Designing a nanobody against maleylacetoacetate isomerase

The target was maleylacetoacetate isomerase: MQAGKPVLYSYFRSSCSWRVRIALALKGIDYDILPISLIKDGGQQFTKEFKTLNPMSQVPTLKIDGIILTQSLAIIEYLEETRPTPVRLLPQDPKKRAHVRMISDLIASGIQPLQNLSVLKKVGQETQLAWAQAVINSGFGALEHVLQSTAGKYCVGNEISMADLCLVPQVANAERFKVDLSSYPTINRINKTLLTMEAFQVSHPSRQPDTPPEFQA

The starting nanobody, numbered sequentially along its chain, was: DVQLVESGGGLVQPGGSLRLSCAYSGSFTVFDKIDWYRQAPGKERELVAGIARFDYGKADSTNYADSVKGRFTISRDSAKNTVYLQMNSLKPEDTAVYYCNAQFDFEDDGLDYWGQGTQVTVSS

Predicted complex (target, then binder):
Amino acid sequence: MQAGKPVLYSYFRSSCSWRVRIALALKGIDYDILPISLIKDGGQQFTKEFKTLNPMSQVPTLKIDGIILTQSLAIIEYLEETRPTPVRLLPQDPKKRAHVRMISDLIASGIQPLQNLSVLKKVGQETQLAWAQAVINSGFGALEHVLQSTAGKYCVGNEISMADLCLVPQVANAERFKVDLSSYPTINRINKTLLTMEAFQVSHPSRQPDTPPEFQA
Amino acid sequence: DVQLVESGGGLVQPGGSLRLSCAYSGSFTVFDKIDWYRQAPGKERELVAGIARFDYGKADSTNYADSVKGRFTISRDSAKNTVYLQMNSLKPEDTAVYYCNAQFDFEDDGLDYWGQGTQVTVSS
Repeated sequence: MQAGKPVLYSYFRSSCSWRVRIALALKGIDYDILPISLIKDGGQQFTKEFKTLNPMSQVPTLKIDGIILTQSLAIIEYLEETRPTPVRLLPQDPKKRAHVRMISDLIASGIQPLQNLSVLKKVGQETQLAWAQAVINSGFGALEHVLQSTAGKYCVGNEISMADLCLVPQVANAERFKVDLSSYPTINRINKTLLTMEAFQVSHPSRQPDTPPEFQA
Repeated sequence: DVQLVESGGGLVQPGGSLRLSCAYSGSFTVFDKIDWYRQAPGKERELVAGIARFDYGKADSTNYADSVKGRFTISRDSAKNTVYLQMNSLKPEDTAVYYCNAQFDFEDDGLDYWGQGTQVTVSS
């Protein structure tokens, strides 16, 4: 029995899964995707089999190096620590690295979970879309302000980082909720730049093994 | 308070045409995929046509069951939150209750709403 290459439990349209797919692509890591449908059978993330791997019932989940990892930012930091080439996602300078983590956490803790369907199903029926839009607009307003002092070509300076891996999927979330991005010119510019990079293209939700035909690029 | 309301059904002769509408309203109207299904008596519900939009401002993608391809056309008017099914060259086999289904899947769960259905009857 041979230890296989890394296995990513992923849903093609999951923004958190996309963060990890971008990291794997940038690091040049070959991996297999095991799709987890959020629709089939009431959500395959809720099966007993998947809960054994991840008791939070969430994607992404990564099997790598004989361990099972969850939480996209923790996964990315593990990949950074164990696969430091060809691309680093955290700056060596502690101040820049703190800014990368600050922006990543703003998105991953301050925006994305509050727009999730588990939350939307708990808010009043007449307010679901407005709630998602308000959370995203509030977070992007703060982020746009932060980027005034941190941004260069990318979220922090001119080198790609973990913050950029969080940004692009969150902009896609904003578009799904019909948030007007014209108010966030720095976010919009950085997003457009990143989407031209191969790692963001090959990891894109339209190009995954589980992408339905109607959504394929 | 999300509602999907189908309309436009009725009785029609073979070879005739009908246009079904699915109007969606309420607190959530940004669905990824809106499908038409049908169910004839004693049969399972089957997909007829679907319309989907990928998030990047792209044109809608459509798909059709083989049994209706070339005869039915699905379209969307996003300003009116309405999806249409134009049904031409109707056959007795198309007799069924037609249901609208709207889906949005996101991160940790999915939304899946159904209308009450509209009857289409194709007979002489």

All structures and effects on binding described here were computed rather than measured, and are best read as plausible estimates.

1. The nanobody swaps Phe54Asp/Asp109Leu/Gly110Gln were predicted to be tolerated, with no real gain. In CDR2, Phe54 had rested on target His204, Pro205, Ser206 and Phe215, whereas aspartate found no stable partner. In CDR3, Leu109 traded a salt bridge to target Lys121 for packing against Ser118 and Lys121, and Gln110 reached target Ile39. Gains and losses may have cancelled, and the starting sequence remained the working design.

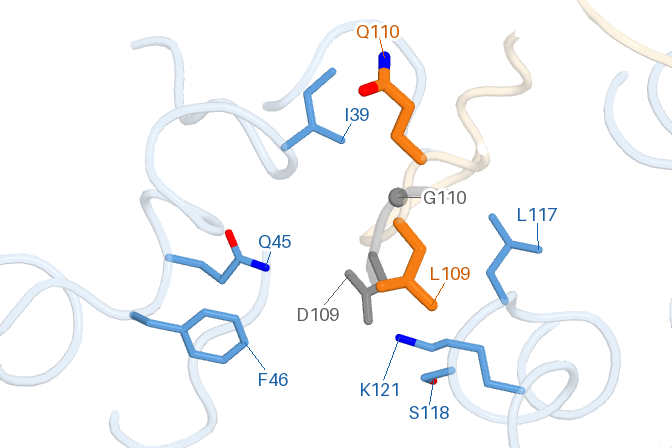
Asp109Leu and Gly110Gln near target Ile39, Leu117 and Lys121, with old side chains in gray, new ones in orange and target residues in blue. Dashes in these pictures mark polar contacts in a single prediction; the text goes by what most predictions agree on, which may be fewer bonds.

2. Lys33Asn/Asp105His/Glu107Tyr underperformed in silico and was set aside. Asn33 reduced a salt bridge with target Glu214 to a hydrogen bond, and His105 lost the aspartate's links to target Tyr11 and Arg13. Glu107 had hydrogen-bonded to target Ser15 and Asn173, but tyrosine lay against Tyr11, Ile36 and Val59 instead. Removing three well-paired charges was probably costly, though their shares could not be separated.

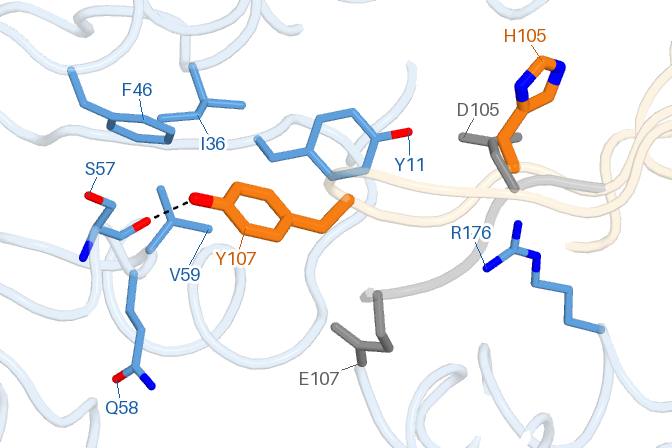
Glu107Tyr and Asp105His near target Tyr11, Ile36, Val59 and Arg176, with the old binder laid onto the new pose.

3. Phe104Gln/Glu107Ser/Leu111Asp left predicted affinity about unchanged. The nanobody shifted, and Gln104 gave up the ring's packing on target Leu117, Arg176 and Phe177. Ser107 still hydrogen-bonded to target Asn173 and added a backbone bond to Ser14, while Asp111 formed a salt bridge with target Lys121. These polar contacts may have compensated in the altered pose, but the swaps were not kept.

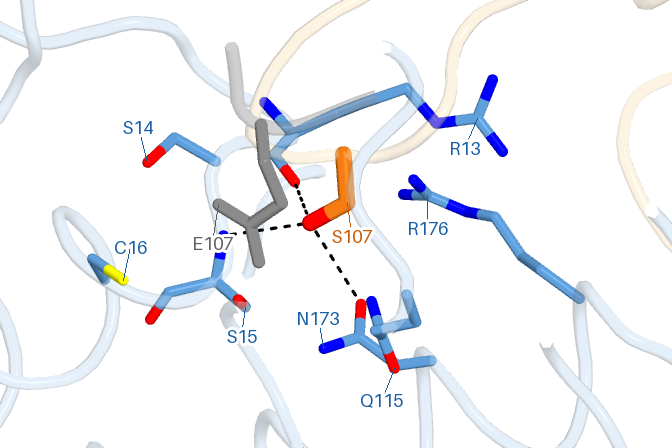
Glu107Ser beside target Ser14, Ser15 and Asn173.

4. Asp32Ser/Phe106Leu/Glu107Asp was predicted to bind more tightly and became the working design. Asp107 retained the hydrogen bonds to target Ser15 and Asn173 and added Gln112 and Gln115, suggesting that a shorter carboxylate fitted this cluster of donors better. The other swaps shed contacts. Leu106 covered less than phenylalanine had, mainly target Arg176 and Phe177, and Ser32 replaced salt bridges to target Arg13 and Arg176 with a hydrogen bond to Arg13. Asp107 offered a plausible explanation, but that swap was not tested alone.

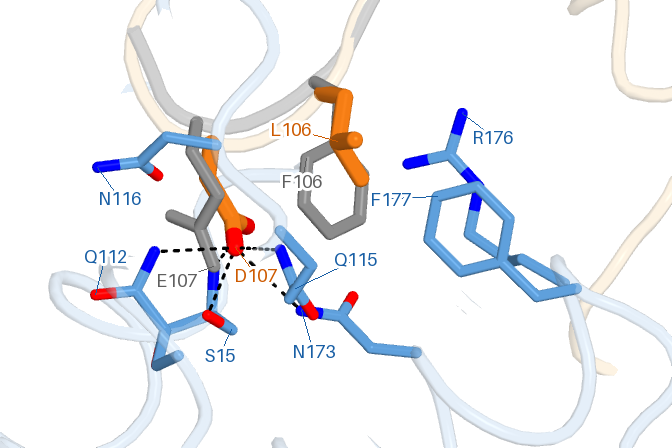
Glu107Asp and Phe106Leu among target Ser15, Gln112, Gln115, Asn173 and Phe177.

5. Asp112Ile was predicted to be advantageous and was carried forward. Both side chains lay against target Ile39, but isoleucine offered that hydrophobic residue a hydrocarbon partner, presumably avoiding the cost of partly burying a charge. Elsewhere, nanobody Ser27 gained a backbone hydrogen bond to target Leu129, and nanobody Asp105 lost contact with Ile39.

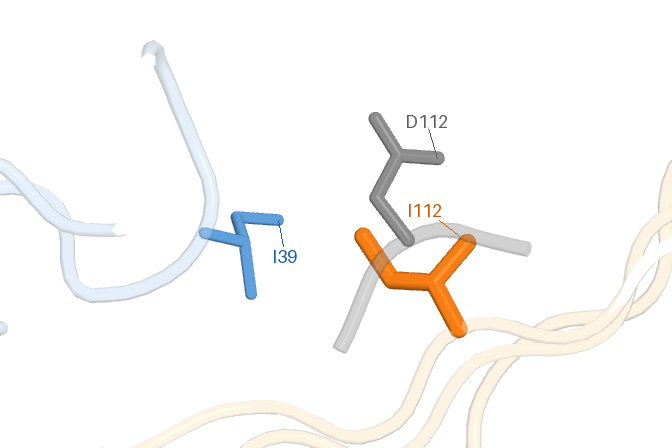
Asp112Ile next to target Ile39.

6. With Asp107Leu/Asp109Phe/Ile112Val, predicted affinity was far lower, and the working design stood. Leu107 touched target Gln112 and Asn116 but could not reproduce the aspartate's hydrogen bonds. Phe109 stayed on target Leu117 without the Lys121 salt bridge, while Val112 still met target Ile39. A nonpolar side chain among so many donors looked costly, although all three swaps could have contributed.

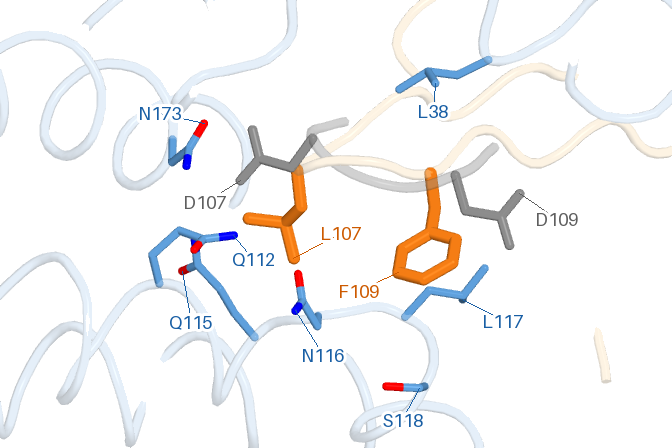
Asp107Leu and Asp109Phe near target Gln112, Asn116 and Leu117.

7. Asp105Glu was predicted to bind more weakly and was dropped. Glutamate preserved the salt bridge to target Arg13 and touched Ile39, but lost the hydrogen bond to Tyr11. Nearby, nanobody Asp107 lost its backbone bond to target Arg13. Since the charge was the same, the extra methylene probably disturbed the loop's fit.

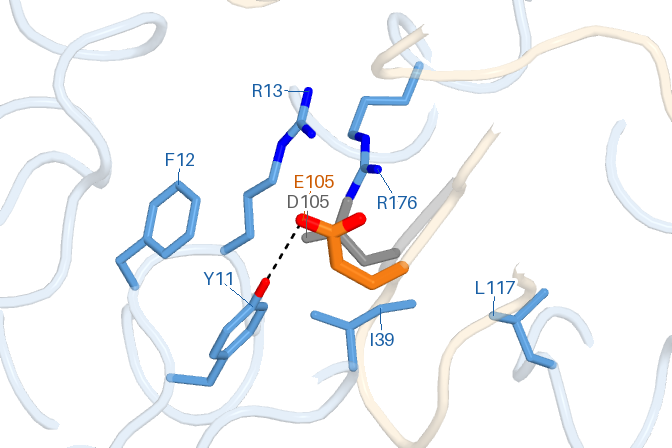
Asp105Glu with target Tyr11, Arg13, Ile39 and Arg176.

8. Phe28Val/Asp107Ser/Asp108Pro was predicted to be severely damaging and was discarded. No reliable pose emerged, so only the old contacts could be read. Phe28 had covered target Leu129 and Phe177, Asp107 had held its polar network, and Asp108 had hydrogen-bonded to target Ser118 and the Leu117 backbone. Proline lacks that carboxylate and also restricts the loop. Because Ser107 had been tolerated in the different setting of design 3, it could not simply take the blame.

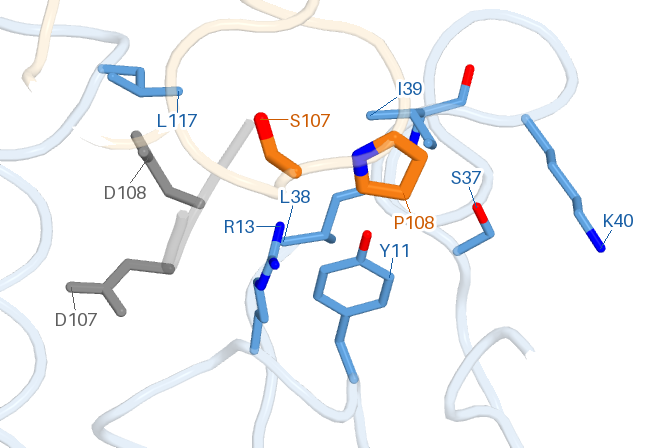
Asp107Ser and Asp108Pro laid onto the earlier design's pose, near target Tyr11, Arg13, Ile39 and Leu117.

9. Asp107Trp sharply lowered predicted affinity and was not kept. This design could not be placed on the target with confidence either. As a lone swap, it showed how sensitive the position was: the indole was probably too large for the site around target Ser15, Gln112, Gln115 and Asn173, and could not replace aspartate as a hydrogen-bond acceptor.

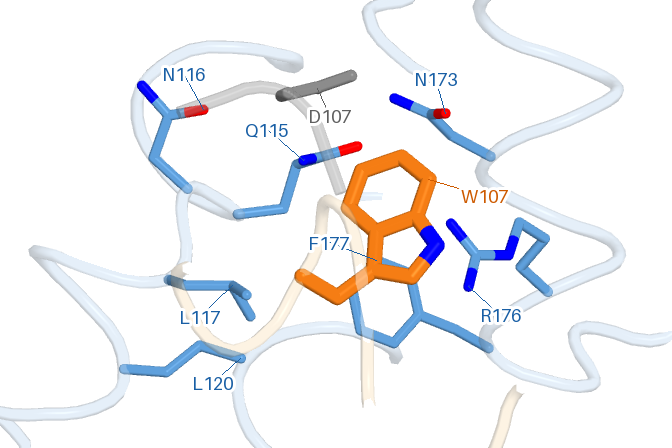
Asp107Trp laid onto the earlier design's pose, near target Gln115, Asn116, Asn173 and Phe177.

10. Thr29Ile/Asp109Ser/Gly110Asn underperformed badly in silico, leaving the working design in place. Ile29 and Asn110 packed against target Gln128 and Ile39, respectively, where their predecessors had only grazed the surface. However, Ser109 lost the salt bridge to target Lys121, nanobody Ser27 lost its bonds to target Gln128 and Leu129, and nanobody Phe28 left target Phe177. Design 1 had survived losing the same salt bridge, so the loosening of CDR1 may have mattered here.

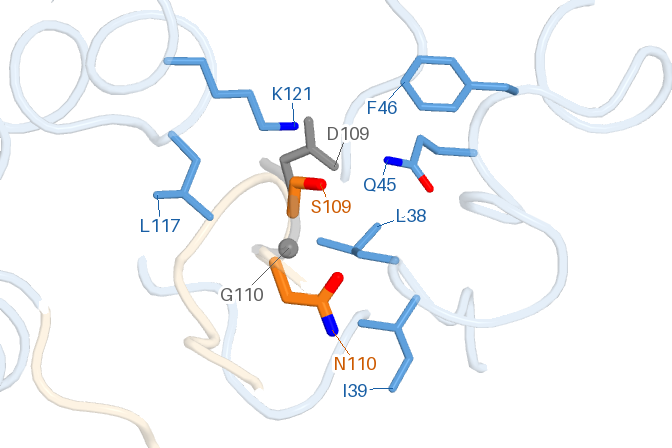
Asp109Ser and Gly110Asn near target Ile39, Leu117 and Lys121.

11. For Ser32Trp/Leu106Thr/Gly110Tyr, predicted affinity was lower, and the design was set aside. Trp32 lay against target Arg13 and Arg176 without serine's hydrogen bond. Thr106 touched target Leu117 instead of Asn173, Arg176 and Phe177, a surface that presumably suited the larger, more hydrophobic leucine. Tyr110 gained packing on target Ile39 and a backbone bond to Lys121, but any benefit was outweighed.

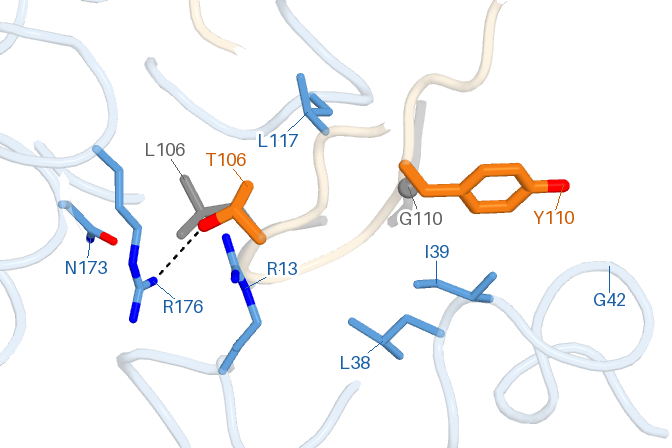
Leu106Thr and Gly110Tyr with target Ile39, Leu117, Asn173 and Arg176.

12. Phe104Gly was predicted to bind far more weakly and was rejected. It gave no trustworthy pose. Glycine removed the ring that had sat on target Leu117, Arg176 and Phe177, and probably made CDR3 more flexible. Since glutamine had been tolerated here alongside other swaps in design 3, the damage may have reflected having no side chain at all more than a strict need for an aromatic one.

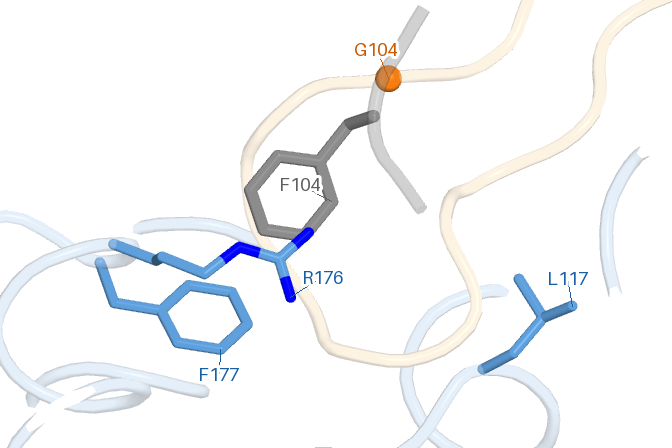
Phe104Gly beside target Leu117, Arg176 and Phe177.

13. Phe54Tyr was predicted to be roughly neutral and was not adopted. The ring stayed on target Ser206 and Phe215, and tyrosine added a hydrogen bond to Ser206. That bond may have done little more than replace one to water.

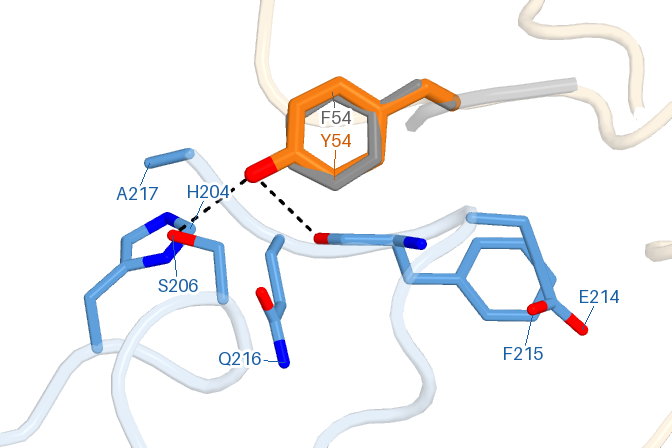
Phe54Tyr near target His204, Ser206 and Phe215.

14. Ser32Asp/Phe54Leu/Gly110Tyr outperformed the working design in silico and replaced it. Restoring Asp32 recovered the salt bridges to target Arg13 and Arg176. Tyr110 covered target Leu38 and Ile39, which glycine had only brushed, and its backbone bonded to Lys121. Leu54 kept contact with target Phe215, while nanobody Tyr56 moved from target Ala172 and His204 to Glu175 and Leu195. Charge pairing and added packing could both have helped, but Tyr110 had also appeared in design 11, so the credit belonged to the combination.

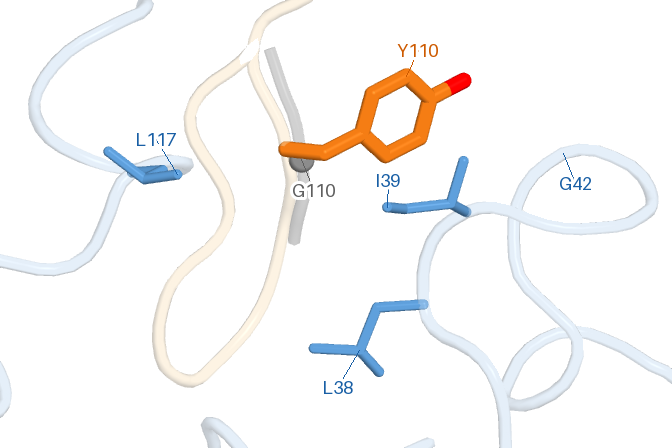
Gly110Tyr with target Leu38, Ile39, Gly42 and Leu117.

15. Asp105Asn/Asp107Asn/Leu111Val was predicted to be strongly damaging and was not kept. Asn105 held the hydrogen bond to target Tyr11 but lost the Arg13 salt bridge. Asn107 retained bonds to the target backbone and found Asn116, yet lost Gln112, Gln115, Asn173 and the Ser15 side chain. Val111 no longer reached target Leu117. The amides were nearly the same size as the acids, which pointed to a role for the carboxylates, though the valine's effect was not isolated.

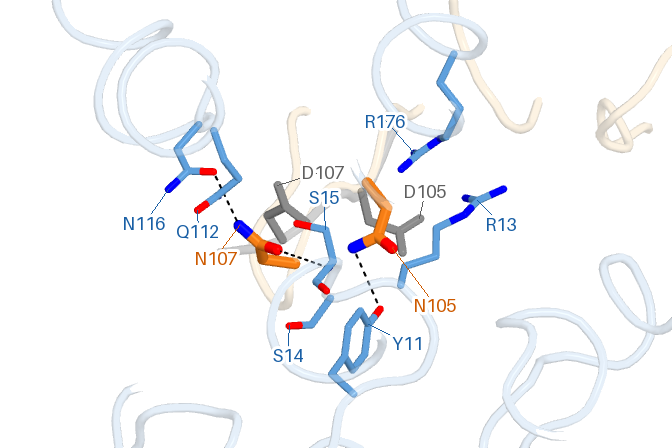
Asp107Asn and Asp105Asn among target Tyr11, Arg13, Ser15, Gln112 and Asn116.

Design 14 was the best overall, with a confidently modelled interface and far higher predicted affinity than the start. It accumulated the swaps of designs 4, 5 and 14, which came to Phe54Leu/Phe106Leu/Glu107Asp/Gly110Tyr/Asp112Ile once position 32 had returned to aspartate.

Its sequence was: DVQLVESGGGLVQPGGSLRLSCAYSGSFTVFDKIDWYRQAPGKERELVAGIARLDYGKADSTNYADSVKGRFTISRDSAKNTVYLQMNSLKPEDTAVYYCNAQFDLDDDYLIYWGQGTQVTVSS

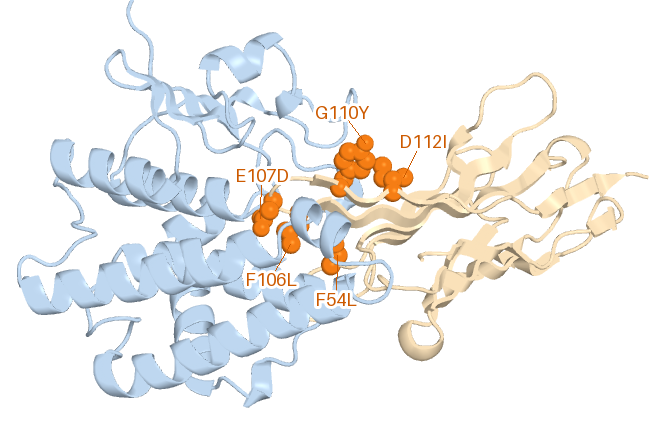
The whole final complex, with the target in pale blue, the nanobody in pale orange and side chains that differ from the start as orange spheres.

Against this target, the predictions favored a CDR3 built around short acidic side chains. Nanobody Asp107 suited the donors of target Ser15, Gln112, Gln115 and Asn173, and nanobody Asp105 suited target Tyr11 and Arg13. The nanobody's Asp108 and Asp109 engaged target Ser118 and Lys121, respectively, although neither was tested alone and the charge at 109 was dispensable in one combination.

Around these acids, the predictions favored hydrophobic cover: nanobody Phe104 and Leu106 on target Arg176 and Phe177, Leu111 on target Leu117, and Tyr110 and Ile112 around target Ile39. CDR1 added support through Ser27 and Phe28 near target Leu129, with aspartate or serine at 32 facing target Arg13. Nanobody position 54 was permissive. The clearest things to avoid were a bulky residue at 107, a longer acid at 105 and glycine at 104, and designs that neutralized both 105 and 107 were also predicted to bind more weakly.